Questions at an interface: a nanobody against gamma-glutamylcyclotransferase

The target is gamma-glutamylcyclotransferase from Deinococcus, and the binder is a nanobody, a single antibody domain that meets its target mostly through three loops, CDR1, CDR2 and CDR3. Everything said here about structure and binding is computed; nothing has been measured.

The target chain reads: MPADPTPDLPSSVFVYGTLMPDERYSGVASAAGAPERAERATLPGFVLHHLSPEGYPAVTPGAGTVHGWVLHYAPGTWAAALAHLDDLEGLHLRPPLYRRVPATPVTDAGTGRAWVYVYAREARLSAPGAVPVPSGRWTDVPDRHAPTPWPGDETEA

The starting nanobody reads: QVQLVESGGGLVQAGGSLRLSCAASGLPIIVFIMGWFRQAPGKEREFVAAISYLGDTKYADSVKGRFTISRDNSKNTQYLQMNSLKPEDTAVYYCAAGNEKGSAVDDGDLYWGQGTQVTVSS

Computed backbone of the complex, before any changes:
């Protein structure tokens, strides 16, 4: 495939929910090889919701700041790690669950470049159970550890 | 082509055991939930059990303590061990799989097997 000279894309992702260290899906972020570095970060220009009963968060553009981590991957592991992350985040679903977009999170070292998964199902955010998280910190959600419900679960009727 | 292939169904006397298997191939997904549903004649399909990619399990109340779901991610295969079977467990059992997060709210995105018959005689 012919390629134009383009800037190198980042091999890092800003995570703010289930993919964060010690959260439910942190194992997916490491499944194809651990990140070589993880650092706390903020992402200005986004707002955070918690989705109940789904049990995971959503970010969308807006007047806020989201708190999370940048996970940095070695070049040899990035493609496989990205495939696992895209898969968890349902980019292949129709409509997609999330979209992956470039972003500029802020760390102690300054502003960097990373990918972020932005929630793609806007109608869900207007429905019951989409709860704003004004602090931008998903760790402030008290029931975030509740298991994702399963299809046909009687408790979700 | 996505295929979910169930095996292990059959006829068993009440109190007996069966082990169902479901092998998945051709899935365009890596991180997925797997589970079982069942449908008796004249009834709606109902949830039986599910197991997440990371091994978390969920069971319908009617089968808790009797059924155990497990998975082998290296083979993309899940298993349902069914003990202390009752005539009420008679149904076609369907294997299902789907995106770990997306399947939480929309069972229309699940992949389905063709089903395997389980018949429990008194």
């Amino acid at each position: 495939m012919p390629a134009d000279p383009t800037p190198d894309l980042p091999s890092s992702v800003f995570v703010y929910g289930t993919l964060m260290p010690d959260e439910r899906y942190s194992g997916v972020a490491s499944a194809a090889g651990a990140p070589e570095r993880a650092e706390r970060a903020t992402l200005p220009g986004f707002v955070l919701h918690h989705l109940s009963p789904e049990g995971y968060p959503a970010v969308t553009p807006g007047a806020g700041t989201v708190h999370g981590w940048v996970l940095h991957y070695a070049p040899g592991t990035w493609a496989a790690a990205l495939a696992h992350l895209d898969d968890l985040e349902g980019l292949h679903l129709r409509p997609p669950l999330y979209r992956r977009v470039p972003a500029t999170p802020v760390t102690d070292a300054g502003t960097g470049r990373a990918w972020v998964y932005v929630y793609a199902r806007e109608a869900r955010l207007s429905a019951p159970g989409a709860v704003p998280v004004p602090s931008g910190r998903w760790t402030d959600v008290p029931d975030r550890h509740a298991p994702t419900p399963w299809p046909g679960d009687e408790t979700e009727a | 082509q996505v295929q979910l292939v169930e095996s292990g169904g059959g006829l068993v006397q009440a109190g007996g055991s069966l082990r169902l298997s479901c092998a998945a191939s051709g899935l365009p997904i890596i991180v997925f939930i797997m589970g079982w549903f069942r449908q008796a004649p004249g009834k709606e399909r109902e949830f039986v059990a599910a197991i997440s990619y990371l091994g978390d399990t969920k069971y319908a109340d009617s089968v808790k303590g009797r059924f155990t779901i497990s998975r082998d991610n290296s083979k993309n295969t899940q298993y349902l061990q069914m003990n202390s079977l009752k005539p009420e467990d008679t149904a076609v059992y369907y294997c299902a799989a789907g995106n770990e997060k997306g399947s939480a709210v929309d069972d229309g995105d699940l992949y389905w097997g063709q089903g395997t018959q389980v018949t429990v005689s008194s």

Residues are counted straight along each chain, not by an antibody numbering scheme. How does the starting design sit? In the model, CDR1 lies along the target's His84, Asp87, Leu88 and His92, with binder Ile30 and Val31 in the middle. CDR2 reaches two areas: Leu54 covers the target's Arg24 and Tyr25, while Ala50, Ser52 and Lys58 gather around Trp150, Lys58 also pairing with Asp153. In CDR3, binder Lys101 forms a salt bridge with the target's Glu89, and Glu100 hydrogen-bonds to Tyr25. This is the first template. Each trial below edits the template of the moment, and an edited design replaces it only if it is predicted to bind better.

What happens if CDR2 is stiffened and given a charge? The first trial makes p.Ala50Pro and p.Tyr53Lys. In the template, Ala50 rests on the target's Trp150 and Tyr53 on its Val28. Predicted binding is reduced, and the template stays. Pro50 still meets Trp150, but Lys53 finds no steady partner. A likely reason is that a charged, flexible chain replaces an aromatic ring beside greasy Val28, though the two edits were not separated.

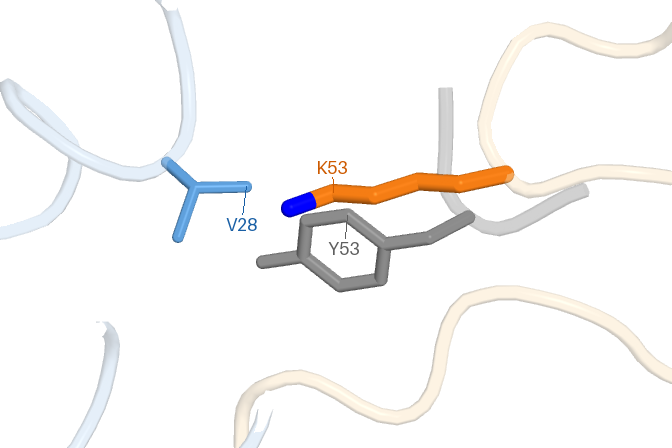
Close-up of p.Tyr53Lys near the target's Val28, with the old side chain gray, the new one orange and the target blue. Dashes in these pictures mark polar contacts in a single prediction; some don't hold up in repeat predictions, and the text doesn't count them.

Can the outer part of CDR3 take a different pair of side chains? This trial combines p.Val105Thr and p.Leu110Phe. Val105 touches the target's Glu54, and Leu110 leans on its Pro151. The variant is predicted to bind more weakly, so the template is kept. The model gives no trustworthy placement for it, so new contacts cannot be read and the cause stays open.

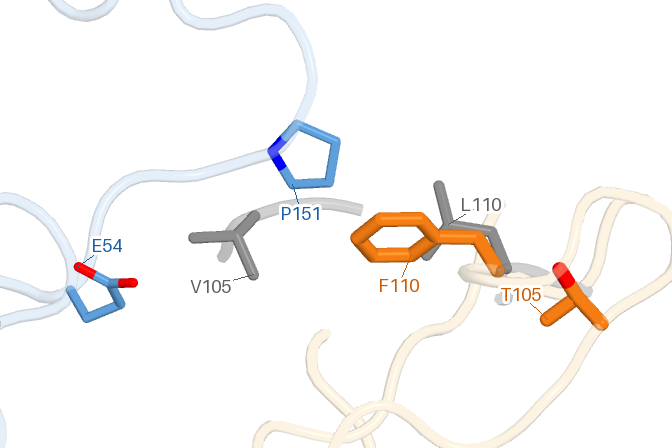
Close-up of p.Val105Thr and p.Leu110Phe, laid onto the earlier design's pose, near the target's Glu54 and Pro151.

What if three contact residues change at once? The edits are p.Leu54Phe, p.Lys58Thr and p.Lys101Arg. Leu54 covers the target's Arg24 and Tyr25; Lys58 sits on Trp150 and pairs with Asp153; Lys101 lies among Tyr56, Leu88 and Tyr98 and pairs with Glu89. Predicted binding is again reduced, and the template does not change. Phe54 moves to the target's Tyr25, Gly27 and Val28, and Arg101 keeps its salt bridge while adding a hydrogen bond to Thr18. Thr58, however, is left with only faint contact. Losing the charge opposite Asp153 probably costs something, but the trio hides each edit's share.

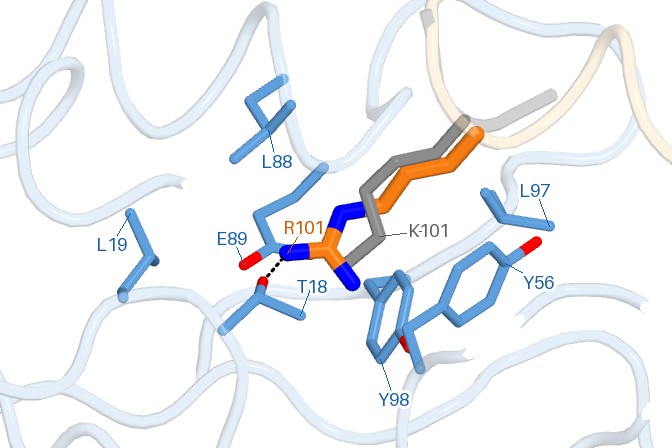
Close-up of p.Lys101Arg among the target's Thr18, Tyr56, Leu88, Glu89 and Tyr98.

Suppose the loops become smaller and more acidic. The next trial makes p.Val31Ala, p.Leu54Asp and p.Gly108Asp. Val31 sits against the target's Val28 and Leu88, Leu54 against Arg24 and Tyr25, and Gly108 touches nothing steadily. Predicted binding is greatly improved, and this design becomes the template. Ala31 now rests on the target's Asp87 and Leu88, and the neighboring Phe32 reaches Asp87 too. Neither new aspartate holds a steady contact, so the contacts do not explain so large a gain. A negative charge at 54, in the neighborhood of the target's Arg24, may help, but that is only an inference.

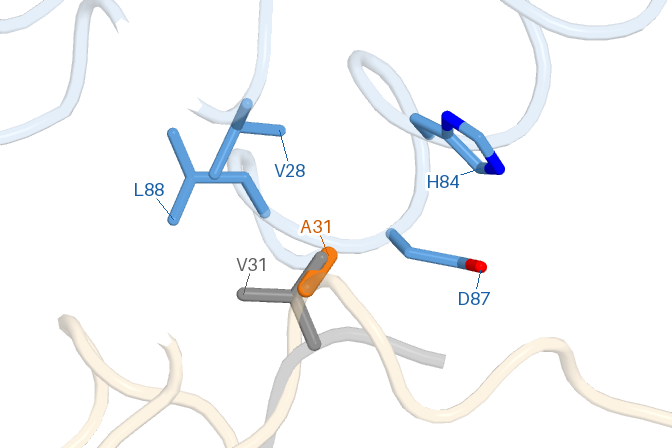
Close-up of p.Val31Ala beside the target's Val28, His84, Asp87 and Leu88.

Would a positive charge be useful in CDR1? Here p.Pro28Arg is joined by p.Asp109Asn. Pro28 touches the target's His84, and Asp109 only grazes Leu93. The pair is predicted to bind more tightly, and it is carried forward as the template. Arg28 forms a salt bridge with the target's Asp87 while its backbone hydrogen-bonds to the same residue; Asn109 settles on Leu93. Opposite charges meeting at Asp87 are the plausible reason, although Asn109 may contribute.

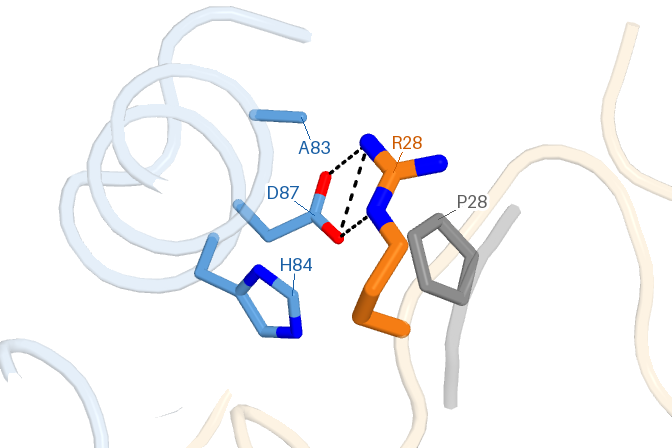
Close-up of p.Pro28Arg near the target's Ala83, His84 and Asp87.

Does CDR3 need its polar residue at 99? The trial tests p.Asn99Leu with p.Asp107Glu. The side chain of Asn99 hydrogen-bonds to the backbone of the target's Asp87 and Leu88, and that of Asp107 to the backbone of Gly152. Predicted binding is essentially unchanged, so the template remains. Leu99 gives up the hydrogen bonds but packs against the target's Leu88, His92 and Leu93, a greasy trade that may balance the loss.

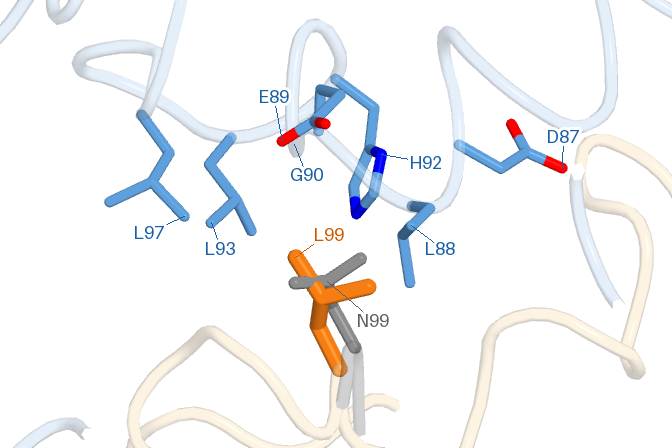
Close-up of p.Asn99Leu near the target's Asp87, Leu88, His92 and Leu93.

Is arginine as good as lysine at 101? It returns here as p.Lys101Arg, alongside p.Phe32Tyr. Phe32 lies on the target's Asp87, while Lys101 pairs with Glu89 and hydrogen-bonds to Tyr98. The design is predicted to bind more weakly, and the template holds. Tyr32 gains a hydrogen bond to Asp87. Arg101 keeps the salt bridge and reaches Thr18, but loses Tyr98 and the backbone hydrogen bond to Tyr56. The bulkier arginine may fit this pocket less well.

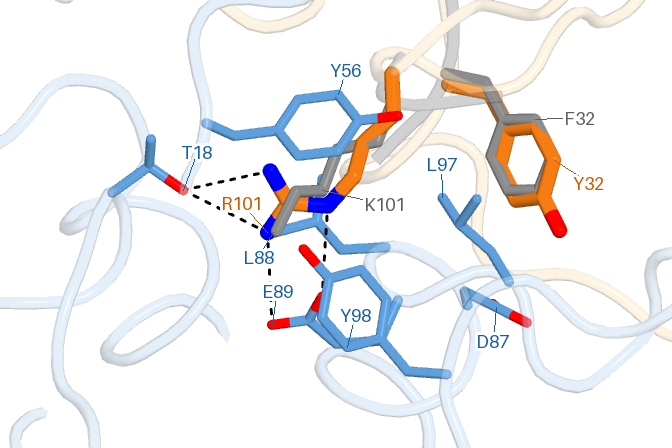
Close-up of p.Lys101Arg and p.Phe32Tyr near the target's Thr18, Asp87, Glu89 and Tyr98.

How much can one carbon matter? This trial shortens an acid with p.Glu100Asp and removes another with p.Asp56Ser. Glu100 hydrogen-bonds to the target's Tyr25, and Asp56 lies on Trp150. Predicted binding falls sharply, and the template stands. Asp100 still meets Tyr25 and even pairs with Arg24, but Ser56 has no steady contact and the whole pose shifts. With that shift, local contacts cannot say which edit does the damage.

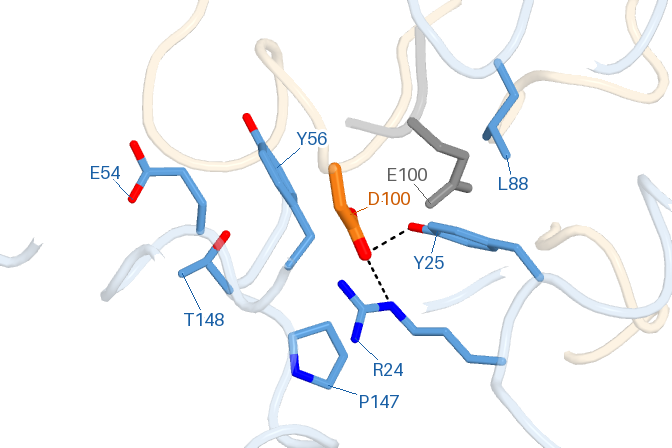
Close-up of p.Glu100Asp near the target's Arg24, Tyr25 and Leu88.

Could CDR2 use a longer polar side chain? The edits are p.Ser52Asn and p.Ala104Pro. Ser52 rests on the target's Trp150, and Ala104 touches Glu54 and Pro149. Predicted binding is improved, and this pair enters the template. Asn52 keeps Trp150 and adds a hydrogen bond to Thr148, while Pro104 only skims the surface. Nearby, Asp54 now forms a salt bridge with the target's Arg24. Asn52's extra reach is the likelier source of the gain, though Pro104 cannot be ruled out.

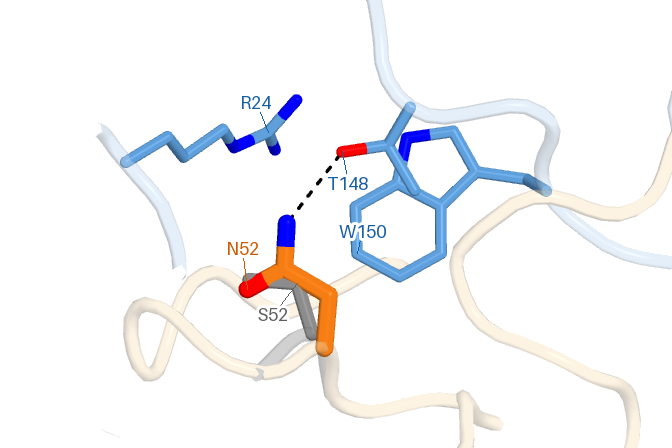
Close-up of p.Ser52Asn near the target's Arg24, Thr148 and Trp150.

What if CDR3 loses side chains at two contacts? The trial makes p.Phe32Tyr, p.Glu100Gly and p.Tyr111Asn. Phe32 touches the target's Asp87 and His92, Glu100 hydrogen-bonds to Tyr25, and Tyr111 lies on His92. The result is predicted to bind far more weakly, so the template is untouched. Tyr32 keeps its neighbors, but Gly100 loses Tyr25 and Asn111 loses His92. Missing side chains at 100 and 111 are the natural suspects, together or singly.

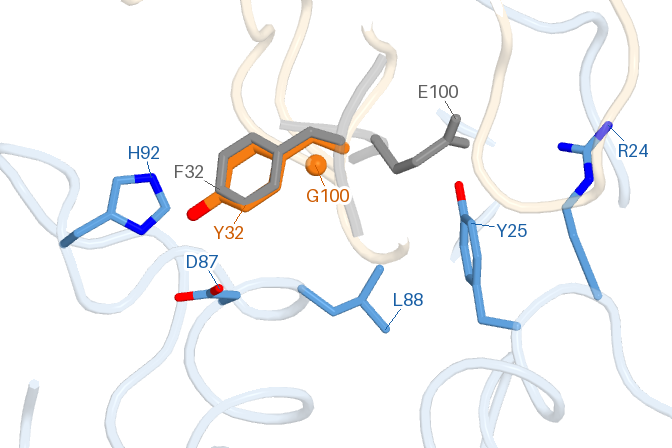
Close-up of p.Glu100Gly and p.Phe32Tyr near the target's Tyr25, Asp87, Leu88 and His92.

Is any positive charge enough at 28? Consider p.Arg28Lys with p.Leu27Asn. Arg28 pairs with the target's Asp87 and reaches the backbone of Ala83; Leu27 barely meets Asp87. Predicted binding drops steeply, and the template persists. Lys28 keeps its charge but merely brushes Asp87, and Ala31 and Phe32 lose contacts nearby. The shorter reach of lysine may matter, though the polar Asn27 could share the blame.

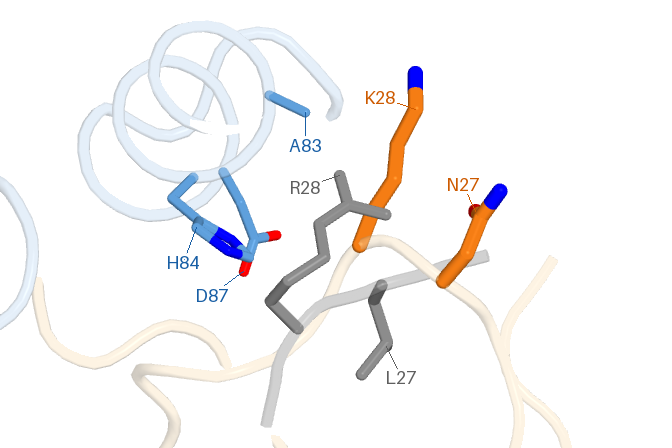
Close-up of p.Arg28Lys and p.Leu27Asn near the target's Ala83, His84 and Asp87.

Can the edges of CDR3 be filled? Now p.Phe32Tyr comes with p.Gly98Val and p.Asp107Arg. Phe32 touches the target's Asp87 and His92; the other two have no steady contact. Predicted binding holds level, and the template is retained. Tyr32 exchanges His92 for a hydrogen bond to Asp87, Val98 finds Pro151, and Arg107 barely reaches Glu154. Gains and losses may simply cancel.

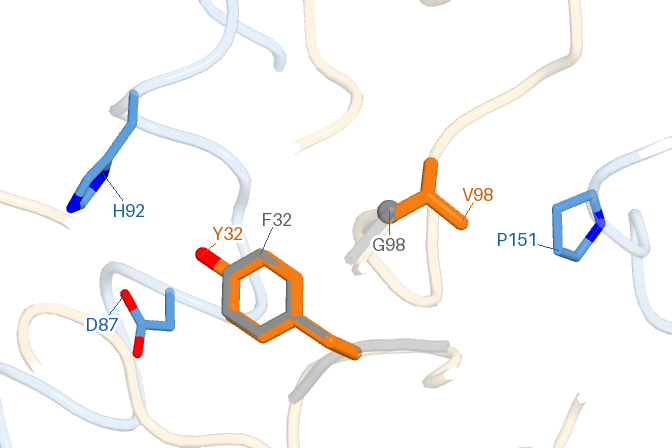
Close-up of p.Phe32Tyr and p.Gly98Val near the target's Asp87, His92 and Pro151.

Does an aromatic ring at 110 help? The edits are p.Asp107Arg and p.Leu110Tyr, at two positions without steady contact in the template. There is no real change in predicted binding, and the template carries on. Tyr110 packs on the target's Pro151 and Arg107 stays free, while Asn52 loses its hydrogen bond to Thr148. That loss may offset the new contact.

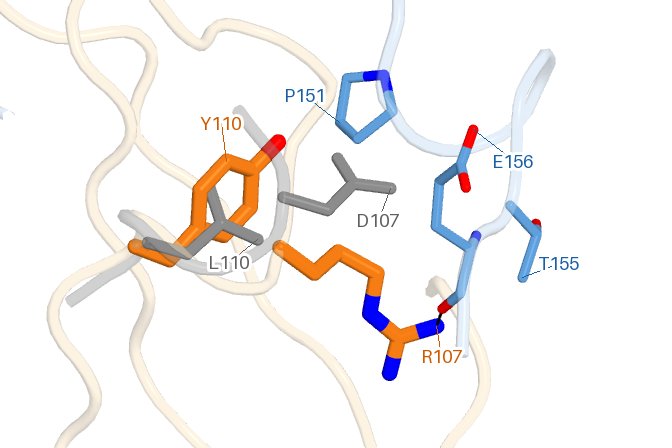
Close-up of p.Asp107Arg and p.Leu110Tyr near the target's Pro151, Thr155 and Glu156.

What if two central CDR3 residues change together? They are p.Asn99Gln and p.Lys101Tyr. Asn99 hydrogen-bonds to the backbone of the target's Asp87 and Leu88, and Lys101 pairs with Glu89 amid Tyr56, Leu88 and Tyr98. Predicted binding is severely reduced, and the template stays in place. No reliable pose emerges, so no new contacts can be described. Tyrosine cannot supply lysine's positive charge opposite Glu89, which may be part of the reason.

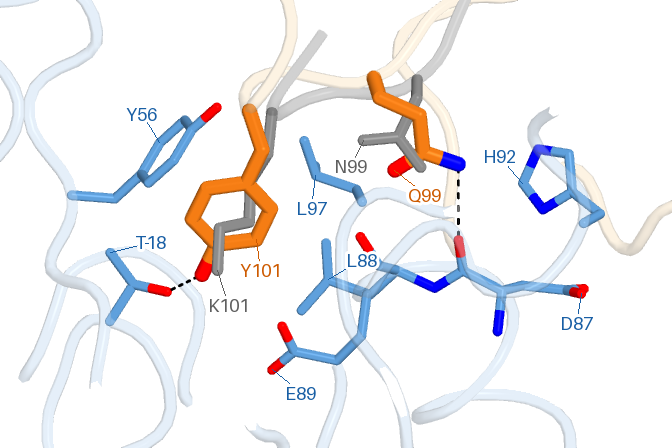
Close-up of p.Lys101Tyr and p.Asn99Gln near the target's Tyr56, Asp87, Leu88 and Glu89.

How does the tyrosine at 32 fare in plainer company? This trial pairs p.Phe32Tyr with p.Asp107Arg. Phe32 again begins on the target's Asp87 and His92, and Asp107 touches nothing steadily. Predicted binding is unaltered, and the template is the same as before. Tyr32 hydrogen-bonds to Asp87 but leaves His92, and Arg107 remains free. One polar contact seems to replace one aromatic contact.

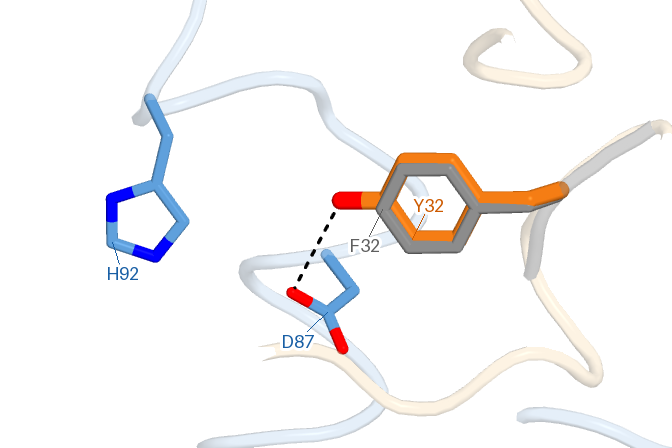
Close-up of p.Phe32Tyr near the target's Asp87 and His92, from the pairing with p.Asp107Arg.

And with an added acid instead? Here p.Phe32Tyr joins p.Ser103Asp. Phe32 holds the target's Asp87 and His92, while Ser103 has no steady contact. The design is predicted to bind about as well as the template, which is not replaced. Tyr32 makes the same exchange, and Asp103 finds no partner, so its charge has little evident to act on.

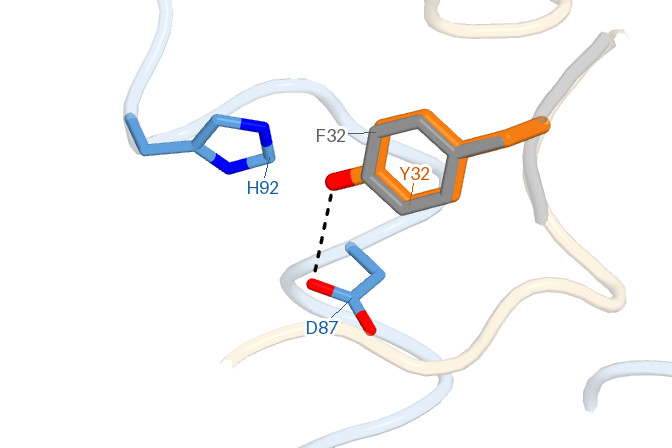
Close-up of p.Phe32Tyr near the target's Asp87 and His92, from the pairing with p.Ser103Asp.

Does adding a ring to that pair tip the balance? The edits are p.Phe32Tyr, p.Ser103Asp and p.Leu110Tyr. Phe32 starts on the target's Asp87 and His92; Ser103 and Leu110 have no steady contact. Predicted binding stays where it was, and so does the template. Tyr32 bonds to Asp87, Tyr110 only skims Pro151, and Ile33 loses Pro149 and Pro151. The weak new touch offers little to set against that loss.

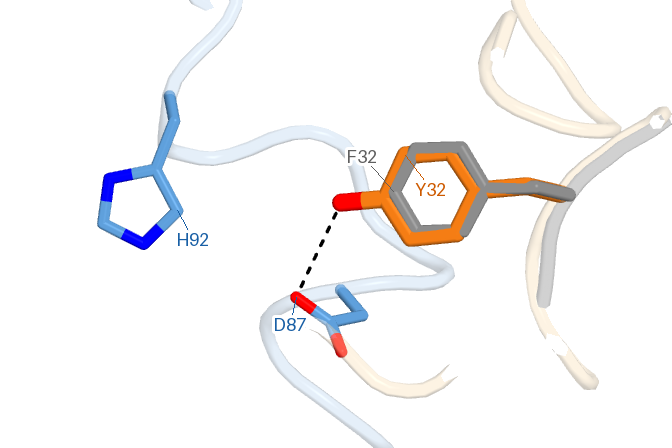
Close-up of p.Phe32Tyr near the target's Asp87 and His92, from the trio with p.Ser103Asp and p.Leu110Tyr.

Which design is left standing? It is the one formed by p.Ser52Asn and p.Ala104Pro, built on the two earlier improvements, and it is predicted to bind far more tightly than the starting design.

The final nanobody reads: QVQLVESGGGLVQAGGSLRLSCAASGLRIIAFIMGWFRQAPGKEREFVAAINYDGDTKYADSVKGRFTISRDNSKNTQYLQMNSLKPEDTAVYYCAAGNEKGSPVDDDNLYWGQGTQVTVSS

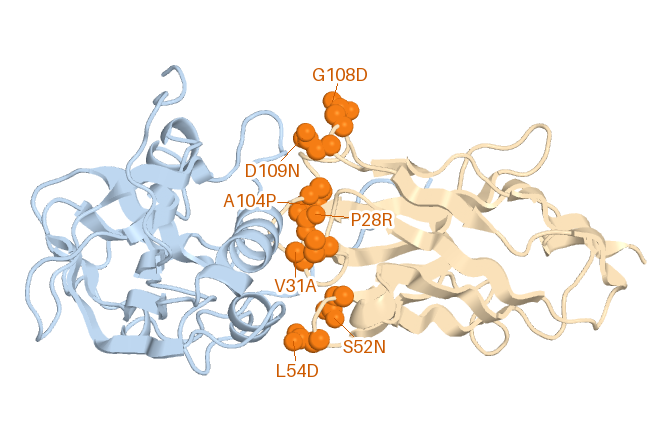
The whole final complex, with the target pale blue, the binder pale orange and the side chains that differ from the start shown as orange spheres.

So what does this target want from a binder? The predictions favor matching its charges. Near the target's Asp87, they favor arginine at binder position 28; lysine there, tried with a second edit, does much worse. Near Glu89, they favor lysine at 101: arginine accompanies weaker predicted binding both times, and tyrosine a severe loss, always alongside other edits. Near Arg24, aspartate at 54 belongs to the best design, though it arrived in a group.

Around the target's Trp150 and Thr148, the favored residues are a small one at 50, asparagine at 52, and lysine at 58, which also faces Asp153. At 100, glutamate beside Tyr25 looks worth keeping, since both replacements come with large predicted losses, though never alone. At 32, either phenylalanine or tyrosine serves. At 99, leucine is tolerated, so the hydrogen bonds of asparagine are not strictly required. Positions 103 and 107 accept change with little predicted effect, as does tyrosine at 110.

What should be avoided? The predictions speak against trimming the acid at 100, removing the lysine at 101, or changing several contact residues at once, which also makes the result hard to interpret.